Mutations in a minibinder designed against a DUF4936 family protein

The target is a DUF4936 family protein from Geobacteraceae.

Target sequence: MNWYLLTLLPDAVAAGVPARVKDDFTAAFRAAGGPRTMALFRRESEGALELFFTPECPRHAMDLLERYGATPCDAPSLLGLELLVGHNEITYYLTT

Starting binder sequence: SRDAEVLAQMIIALMIAVADYDDEEILSEAFDMIYEDYKDEISDEAKDLYDEYADFALEYVRKGGDKKELLRELAKIYDEYA

In silico complex, binder last:
């Protein structure tokens, strides 16, 4: 699996960037033709926010990862992470 | 291994479904769809492990268990394969 990390520093957190990131990725996740699975997890650390993202291979998600400056990382332990938003193409239309 | 990689992906898909749905019947259908999509990529042993994890999640929901605790338990299972 491919994992990416975006660290939002305290100034960005205070400016409301985490909500914008969540909204942008939610919209991209639910646009047509996404990969089988992609998810965004979060962890707080000393006022900063770590966002871990695992896309299968979505074109739109890669554009957002580049825009926000997310970088490749090793797979994290999911213990202590909160699932913030996810998309699974297999089950997507169960949400209609 | 390949089985471990695919099982890790399937567990994340379970977690997404658990986060999105509360209804046991809808979750059972979601878990069946996840199985059908990945079954040709994994061994019979991994299929049995997936069935065990999906059954665990459905029983947890059937008993009215806390969704956040279920997601934490699924995260523990994921970590075995990550």

All structures and changes in binding described here come from computation, not measurement.

1. The first variant has phenylalanine in place of Leu71, a residue of binder helix 4 with no lasting target contact. It is a keeper, predicted to bind better, and becomes the best design so far. Phe71 rests against target Leu83, and binder Ala75 gains contact with target Leu79. The larger ring probably reaches a hydrophobic surface that leucine cannot.

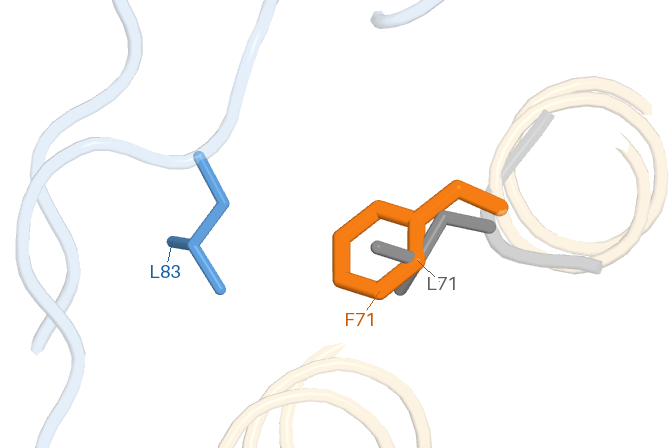
Phenylalanine (orange) in place of Leu71 (gray), with target Leu83 (blue). Only one of the repeated predictions is pictured each time, with dashes for its possible hydrogen bonds; only those that persist from model to model count as bonds in the text.

2. Tyrosine in place of Asp37 (helix 2) accompanies valine in place of Ala75 (helix 4). Asp37 forms a salt bridge with target Arg36 and touches Ile90, while Ala75 meets target Leu78 and Leu79. The complex is predicted to hold far less tightly than that of the best design so far, and both mutations are discarded. Val75 keeps the same partners, but Tyr37 retains only target Ile90, so the lost charge pair may contribute.

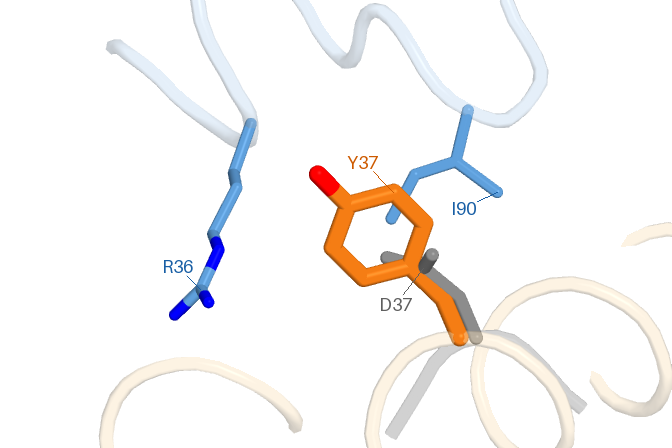
Tyrosine in place of Asp37, with target Arg36 and Ile90.

3. This variant has lysine in place of Ile26 (helix 2), which grazes target Leu94 and Thr96, and glutamate in place of Lys76 (helix 4), which lies against target Leu79. The predicted call is worse binding, and neither is kept. Lys26 still brushes target Leu94 and Glu76 still meets target Leu79, so the contacts offer little explanation.

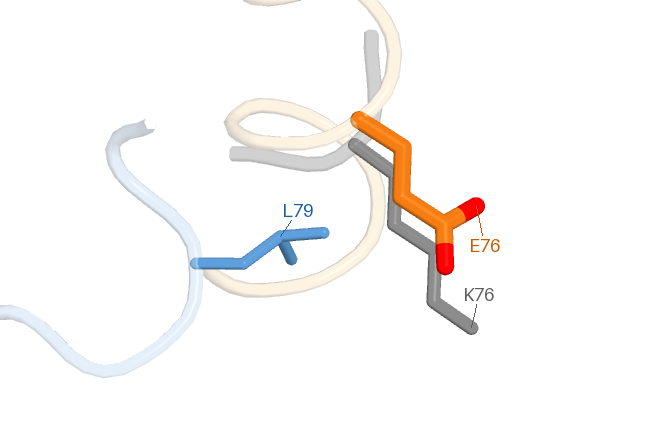
Glutamate in place of Lys76, with target Leu79.

4. Helix 1 receives glutamine in place of Ala13, which skims target Thr37 and Asn88, and leucine in place of Ala19, which skims target Leu83. The predicted outcome is a loss of affinity, and the variant is set aside. Gln13 hydrogen-bonds to target Thr37 and Leu19 reaches target Leu83 and Val85, but binder Ile12 and Ile34 lose target Thr37 and Thr91, respectively. The added bulk may disturb neighbouring packing.

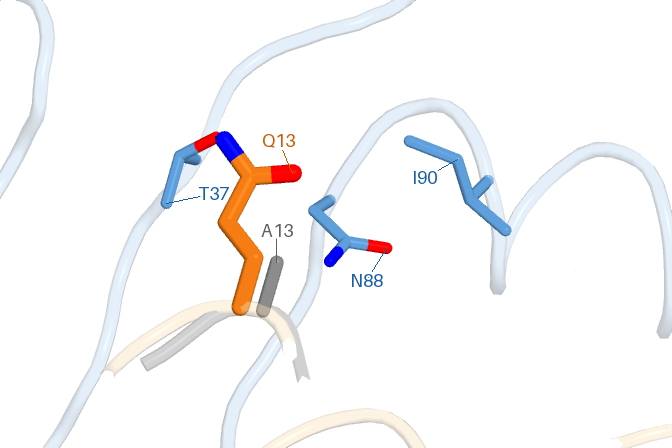
Glutamine in place of Ala13, with target Thr37, Asn88 and Ile90.

5. The mutations are glutamate in place of Gln9 and isoleucine in place of Met15 (helix 1), isoleucine in place of Tyr21 (the following loop), and aspartate in place of Glu25 (helix 2). Gln9 grazes target Met1 and Thr37, Met15 meets target Leu78, and Glu25 has no stable partner. Tyr21 touches target Leu94 and hydrogen-bonds to the target backbone at Thr91 and Tyr92. With these applied, predicted binding is greatly enhanced, and all four are carried forward. Glu9 forms a salt bridge with target Arg36, and Ile21 settles on target Thr91 and Thr95, whereas Ile15 makes only light contact and Asp25 none. The new charge pair and loop packing are plausible causes, though neither is isolated.

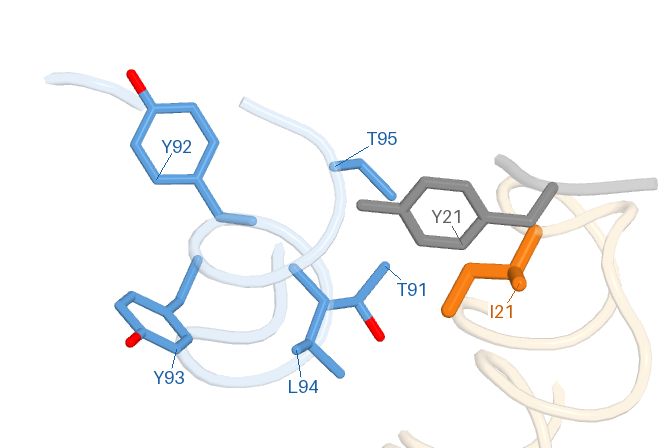
Isoleucine in place of Tyr21, with target residues Thr91 to Thr95.

6. This variant combines leucine in place of Ala8 (helix 1), tyrosine in place of Asp37, asparagine in place of Lys63 (helix 3) and leucine in place of Phe71. Ala8 brushes target Met1, Asp37 now lies near the like-charged target Glu89, Lys63 is outside the interface, and Phe71 now meets target Phe41 and Leu81. If these mutations go ahead, the best design so far is expected to remain much the better binder. Tyr37 touches target Ile90, but the other new residues find no steady partner. Losing the Phe71 ring is probably part of the cost.

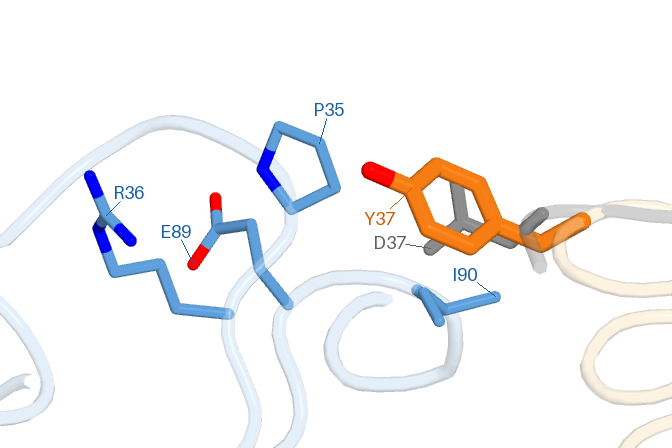
Tyrosine in place of Asp37, with target Pro35, Arg36, Glu89 and Ile90.

7. Alanine stands in place of both Glu9 and Asp79 (helix 4), and valine in place of both Ile34 and Tyr38 (helix 2). Glu9 and Tyr38 engage target Arg36 and Thr37, Ile34 touches target Ile90, and Asp79 hydrogen-bonds to target Ser77 and the Leu78 backbone. The variant is dropped, being predicted to bind far worse. Of these contacts, only a faint one between Val38 and target Arg36 survives. The shorter side chains apparently give up polar anchors in two separate regions.

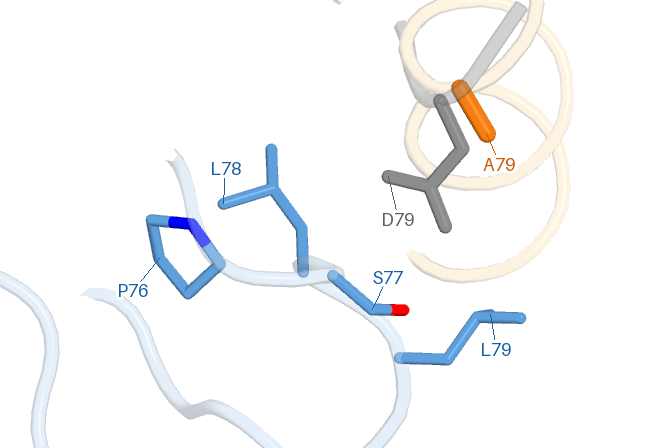
Alanine in place of Asp79, with target residues Pro76 to Leu79.

8. Phenylalanine in place of Ile12 (helix 1) comes with glutamate in place of Asp79. Ile12 lies against target Met1, Trp3 and Thr37, and Asp79 holds target Ser77 and Leu78. The modelled complex is much less tight than that of the best design so far. Phe12 spreads onto target Ala39, Phe41, Thr54 and Leu78, and Glu79 keeps the backbone hydrogen bond but loses that to target Ser77. Binder Tyr38 also loses its bond to target Thr37, suggesting that the ring may displace its neighbours.

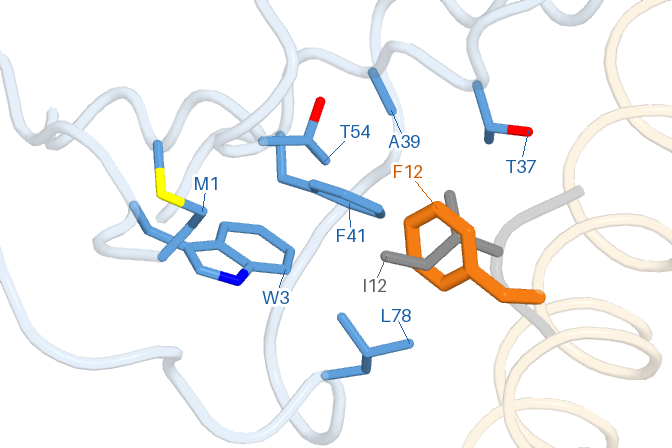
Phenylalanine in place of Ile12, with target residues including Trp3, Thr37 and Phe41.

9. Tyrosine in place of Asp37, the acid near target Glu89, now appears alone. The computed call is worse binding, and it is not retained. Tyr37 lies against target Arg36 and Ile90, but target Thr91 trades binder Asp20 and Ile21 for Ala30 and Ile34, and binder Met33 loses target Tyr93. This rearrangement seems to outweigh any relief of charge repulsion.

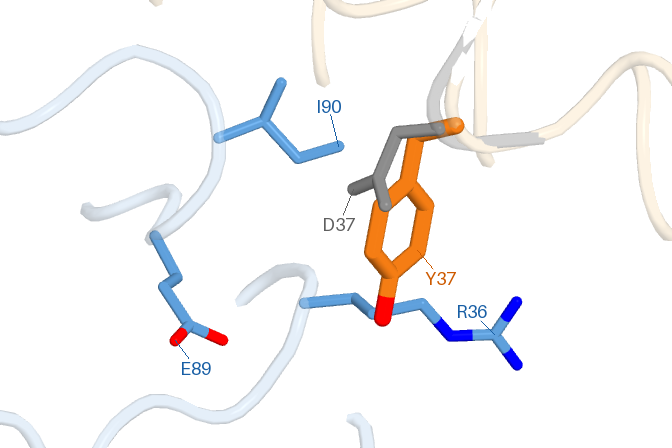
Tyrosine in place of Asp37, with target Arg36, Glu89 and Ile90.

10. This variant has leucine in place of Ala30 (helix 2), which skims target Ile90 and Leu94, and glutamine in place of Asp79, the partner of target Ser77 and Leu78. The predicted outcome is a large loss of affinity, so both are discarded. Leu30 packs more fully on the same residues, but Gln79 loses the aspartate's hydrogen bonds, and binder Asp20 and Ile21 leave target Thr91. Crowding, the missing bonds or both could be responsible.

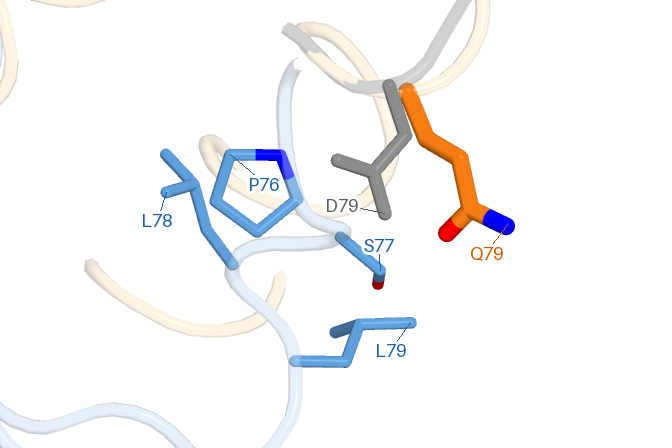
Glutamine in place of Asp79, with target residues Pro76 to Leu79.

11. Serine goes in place of Met33, which extends from helix 2 across target Ile90, Tyr93 and Leu94. With this applied, binding is expected to be sharply reduced, and methionine stays. Ser33 only grazes target Ile90, and contacts with target Asn88 and Thr91 are lost or rearranged elsewhere. A small polar side chain probably leaves this hydrophobic patch poorly covered.

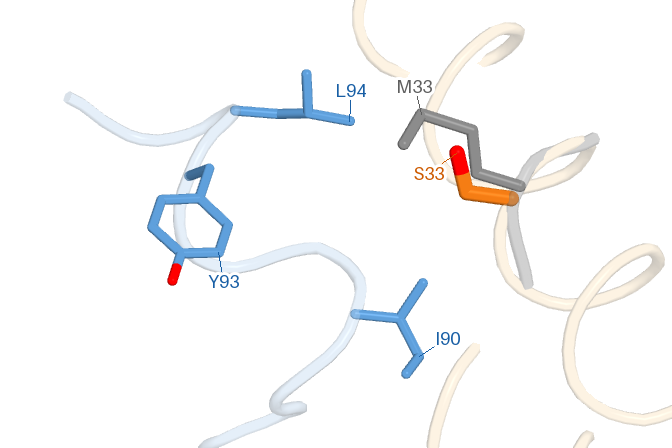
Serine in place of Met33, with target Ile90, Tyr93 and Leu94.

12. Helix 2 takes alanine in place of Ile26, glycine in place of Glu29 and valine in place of Ile34, while helix 4 takes glutamine in place of Arg72. Ile26 and Glu29 rest on target Leu94, Ile34 on target Ile90, and Arg72 brushes target Leu79. If these go ahead, the best design so far is predicted to stay well in front. Ala26 and Gly29 lose contact, Val34 scarcely reaches its partner, and Gln72 remains peripheral. Thinner packing is a likely cause, and glycine may also destabilise the helix.

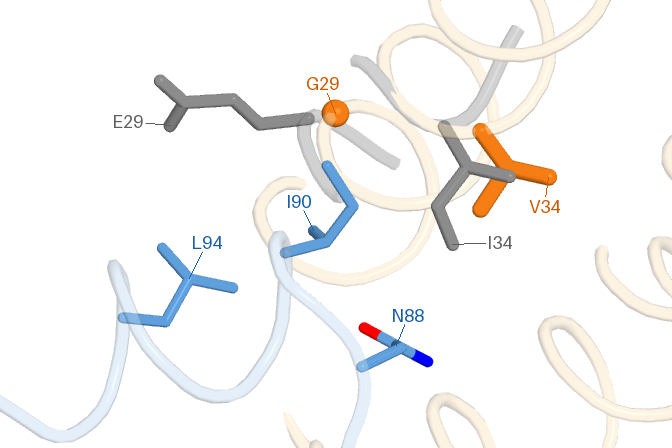
Valine in place of Ile34 and glycine in place of Glu29, with target Asn88, Ile90 and Leu94.

13. Asparagine stands in place of Ala17, a helix 1 residue in light contact with target Thr91. The variant is predicted to bind far worse and is dropped. Asn17 gains hydrogen bonds to target Asn88 and Thr91, so the contacts do not explain the result. Perhaps these bonds fail to repay the cost of stripping water from the amide.

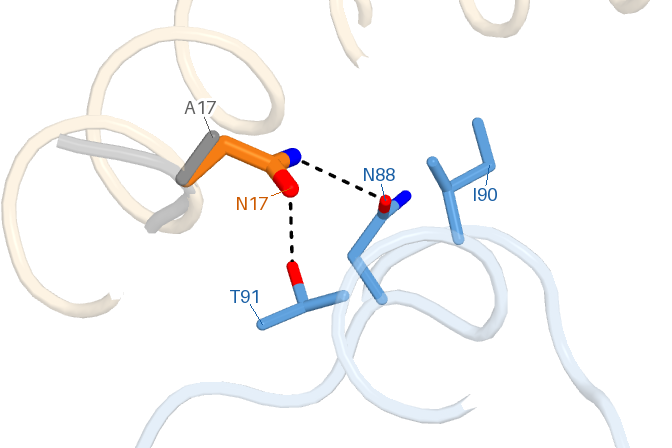
Asparagine in place of Ala17, with target Asn88, Ile90 and Thr91.

14. The sole mutation is leucine in place of Phe71, whose ring lies on target Phe41 and Leu81. The complex is computed to hold far less tightly, so phenylalanine stays. Leu71 has no lasting contact, and binder Ala75 loses target Leu79. This mirrors the first variant and supports the inference that the ring's reach matters.

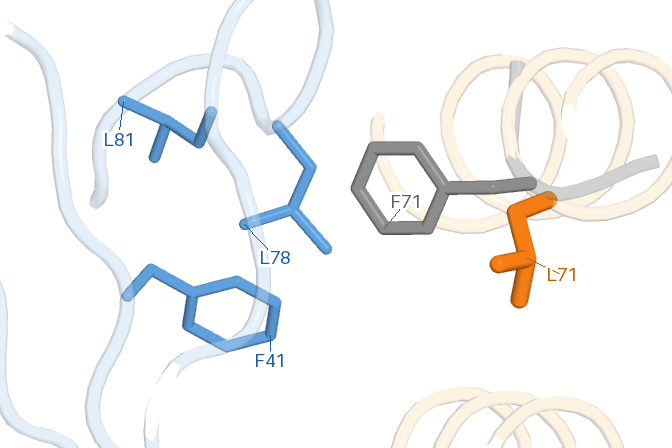
Leucine in place of Phe71, with target Phe41, Leu78 and Leu81.

15. This variant has tyrosine in place of Met33, tryptophan in place of Arg72, and methionine in place of both Asp37 and Tyr78 (helix 4). Met33 covers target Ile90, Tyr93 and Leu94, Arg72 grazes target Leu79, Asp37 neighbours target Glu89, and Tyr78 touches target Leu78 and hydrogen-bonds to target Trp3. The predicted call is far worse binding, and none is kept. Met37 and Trp72 add packing, but Tyr33 misses target Tyr93 and Met78 has no steady partner. The additions seemingly cannot replace what is lost.

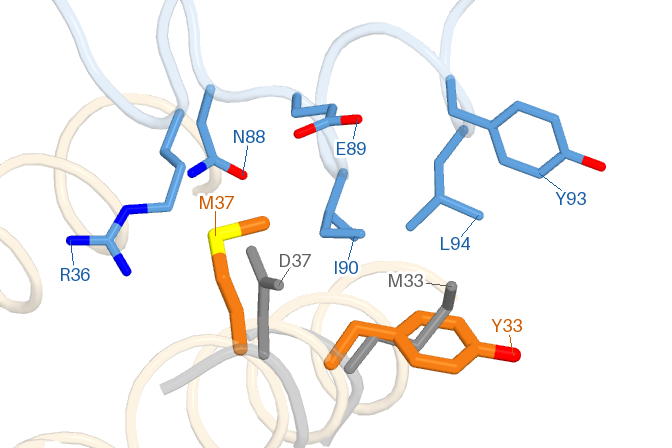
Tyrosine in place of Met33 and methionine in place of Asp37, with target residues including Arg36, Ile90, Tyr93 and Leu94.

16. Methionine in place of Glu29, which rests on target Leu94, accompanies histidine in place of Tyr81 (helix 4), which has no stable target contact. The predicted outcome is a gain of affinity, making this the best design so far. Met29 only brushes target Leu94 and His81 stays unengaged, so their own contacts do not explain it. The benefit may be indirect, since binder Ala13 now meets target Asn88 and binder Asp37 gains a backbone hydrogen bond with target Arg36.

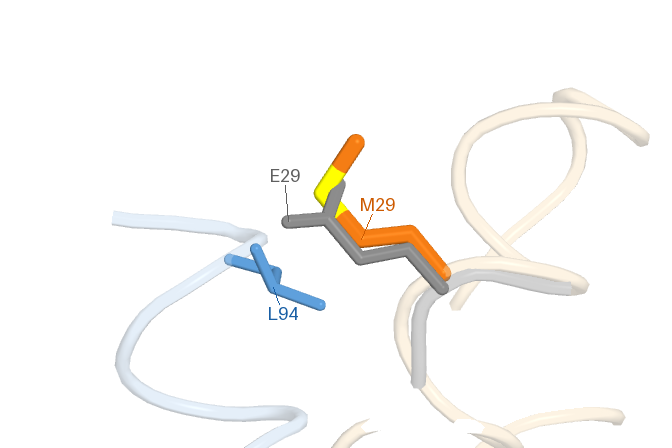
Methionine in place of Glu29, with target Leu94.

17. Tyrosine goes in place of Ala30, which lightly touches target Ile90 and Leu94. With this applied, modelled binding is greatly reduced, and alanine stays. Tyr30 rests on target Ile90, but binder Glu9 loses its salt bridge, and binder Ala13 and Asp20 leave target Asn88 and Thr91. As leucine may do here, the large side chain probably pushes other parts of the interface apart.

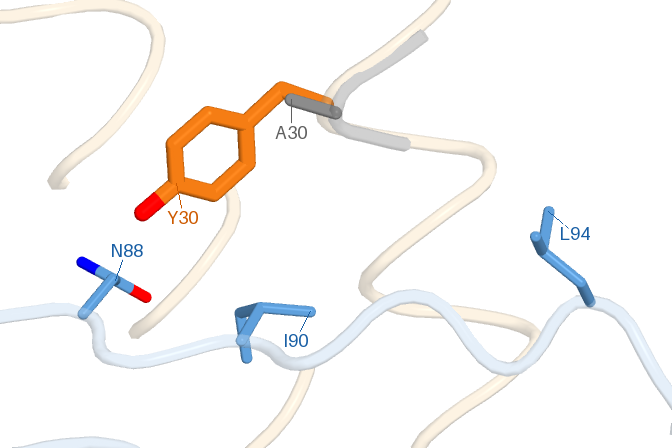
Tyrosine in place of Ala30, with target Asn88, Ile90 and Leu94.

18. The mutations are leucine in place of Ala17, valine in place of both Ile21 and Tyr78, and proline in place of Asp79. Ala17 skims target Thr91, Ile21 meets target Thr91 and Thr95, Tyr78 lies on target Trp3 and Leu78, and Asp79 bonds to target Ser77 and Leu78. If these go ahead, the best design so far is expected to remain far superior. Leu17 packs against target Thr91, but Val21 loosens, Val78 loses target Trp3, and Pro79 forfeits the hydrogen bonds. These losses probably add up, and proline may also distort helix 4.

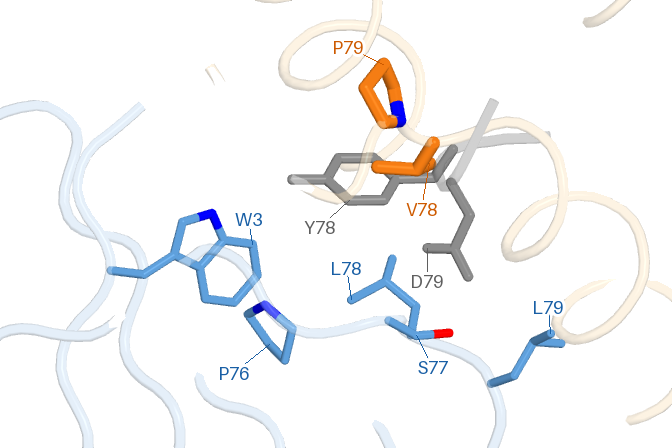
Proline in place of Asp79 and valine in place of Tyr78, with target Trp3 and Pro76 to Leu79.

19. This variant has glutamine in place of Glu9, leucine in place of Met33, glutamate in place of Asp37 and lysine in place of Arg72. Glu9 and Asp37 both form salt bridges with target Arg36, Met33 spans target Ile90, Tyr93 and Leu94, and Arg72 grazes target Leu79. It is predicted to bind worse and is dropped. Gln9 touches target Met1 and Glu37 target Arg36 and Ile90, neither forming a salt bridge, while Leu33 misses target Tyr93 and Lys72 changes little. Even conservative exchanges appear to upset the fit of charge and shape.

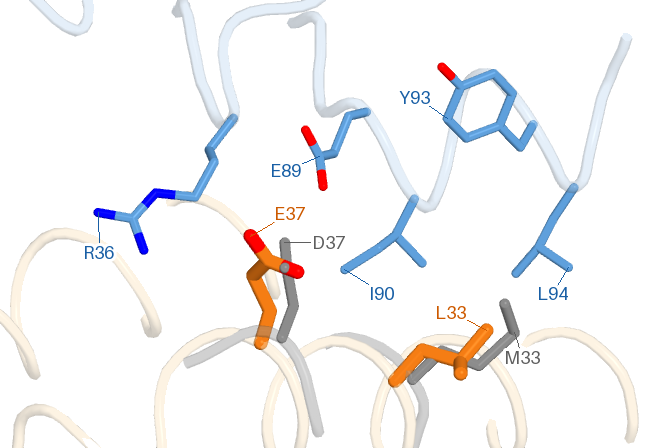
Glutamate in place of Asp37 and leucine in place of Met33, with target Arg36, Glu89, Ile90, Tyr93 and Leu94.

The best design overall is variant 16, which is predicted to bind far better than the starting design and has a confidently modelled interface. It carries Phe71 from variant 1, Glu9, Ile15, Ile21 and Asp25 from variant 5, and its own Met29 and His81.

Final binder sequence: SRDAEVLAEMIIALIIAVADIDDEDILSMAFDMIYEDYKDEISDEAKDLYDEYADFALEYVRKGGDKKELFRELAKIYDEHA

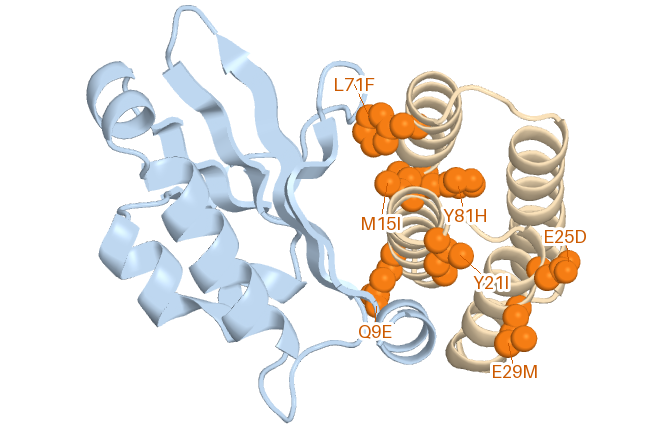
The final complex, with the target pale blue, the binder pale orange and side chains that differ from the start as orange spheres.

The predictions favour a binder that covers two hydrophobic regions of this target. The clearest evidence, from single mutations, supports an aromatic ring at binder position 71 against target Phe41 and Leu81, and a long nonpolar side chain such as methionine at position 33 across target Ile90, Tyr93 and Leu94. Binder isoleucines 12, 16, 21, 26 and 34 extend the packing, as does Tyr78 on target Trp3 and Leu78.

Around this packing, the favoured design places binder Glu9, Asp37, Glu41 and Tyr38 about target Arg36, and binder Asp79 against target Ser77 and the Leu78 backbone. Support for these polar anchors comes mostly from combined mutations and is less certain. The predictions argue against shortening the packing residues, placing tyrosine at position 37, or exchanging the small binder alanines at 17 and 30 for larger residues. Additional contacts alone do not ensure better predicted binding, especially when they displace existing ones.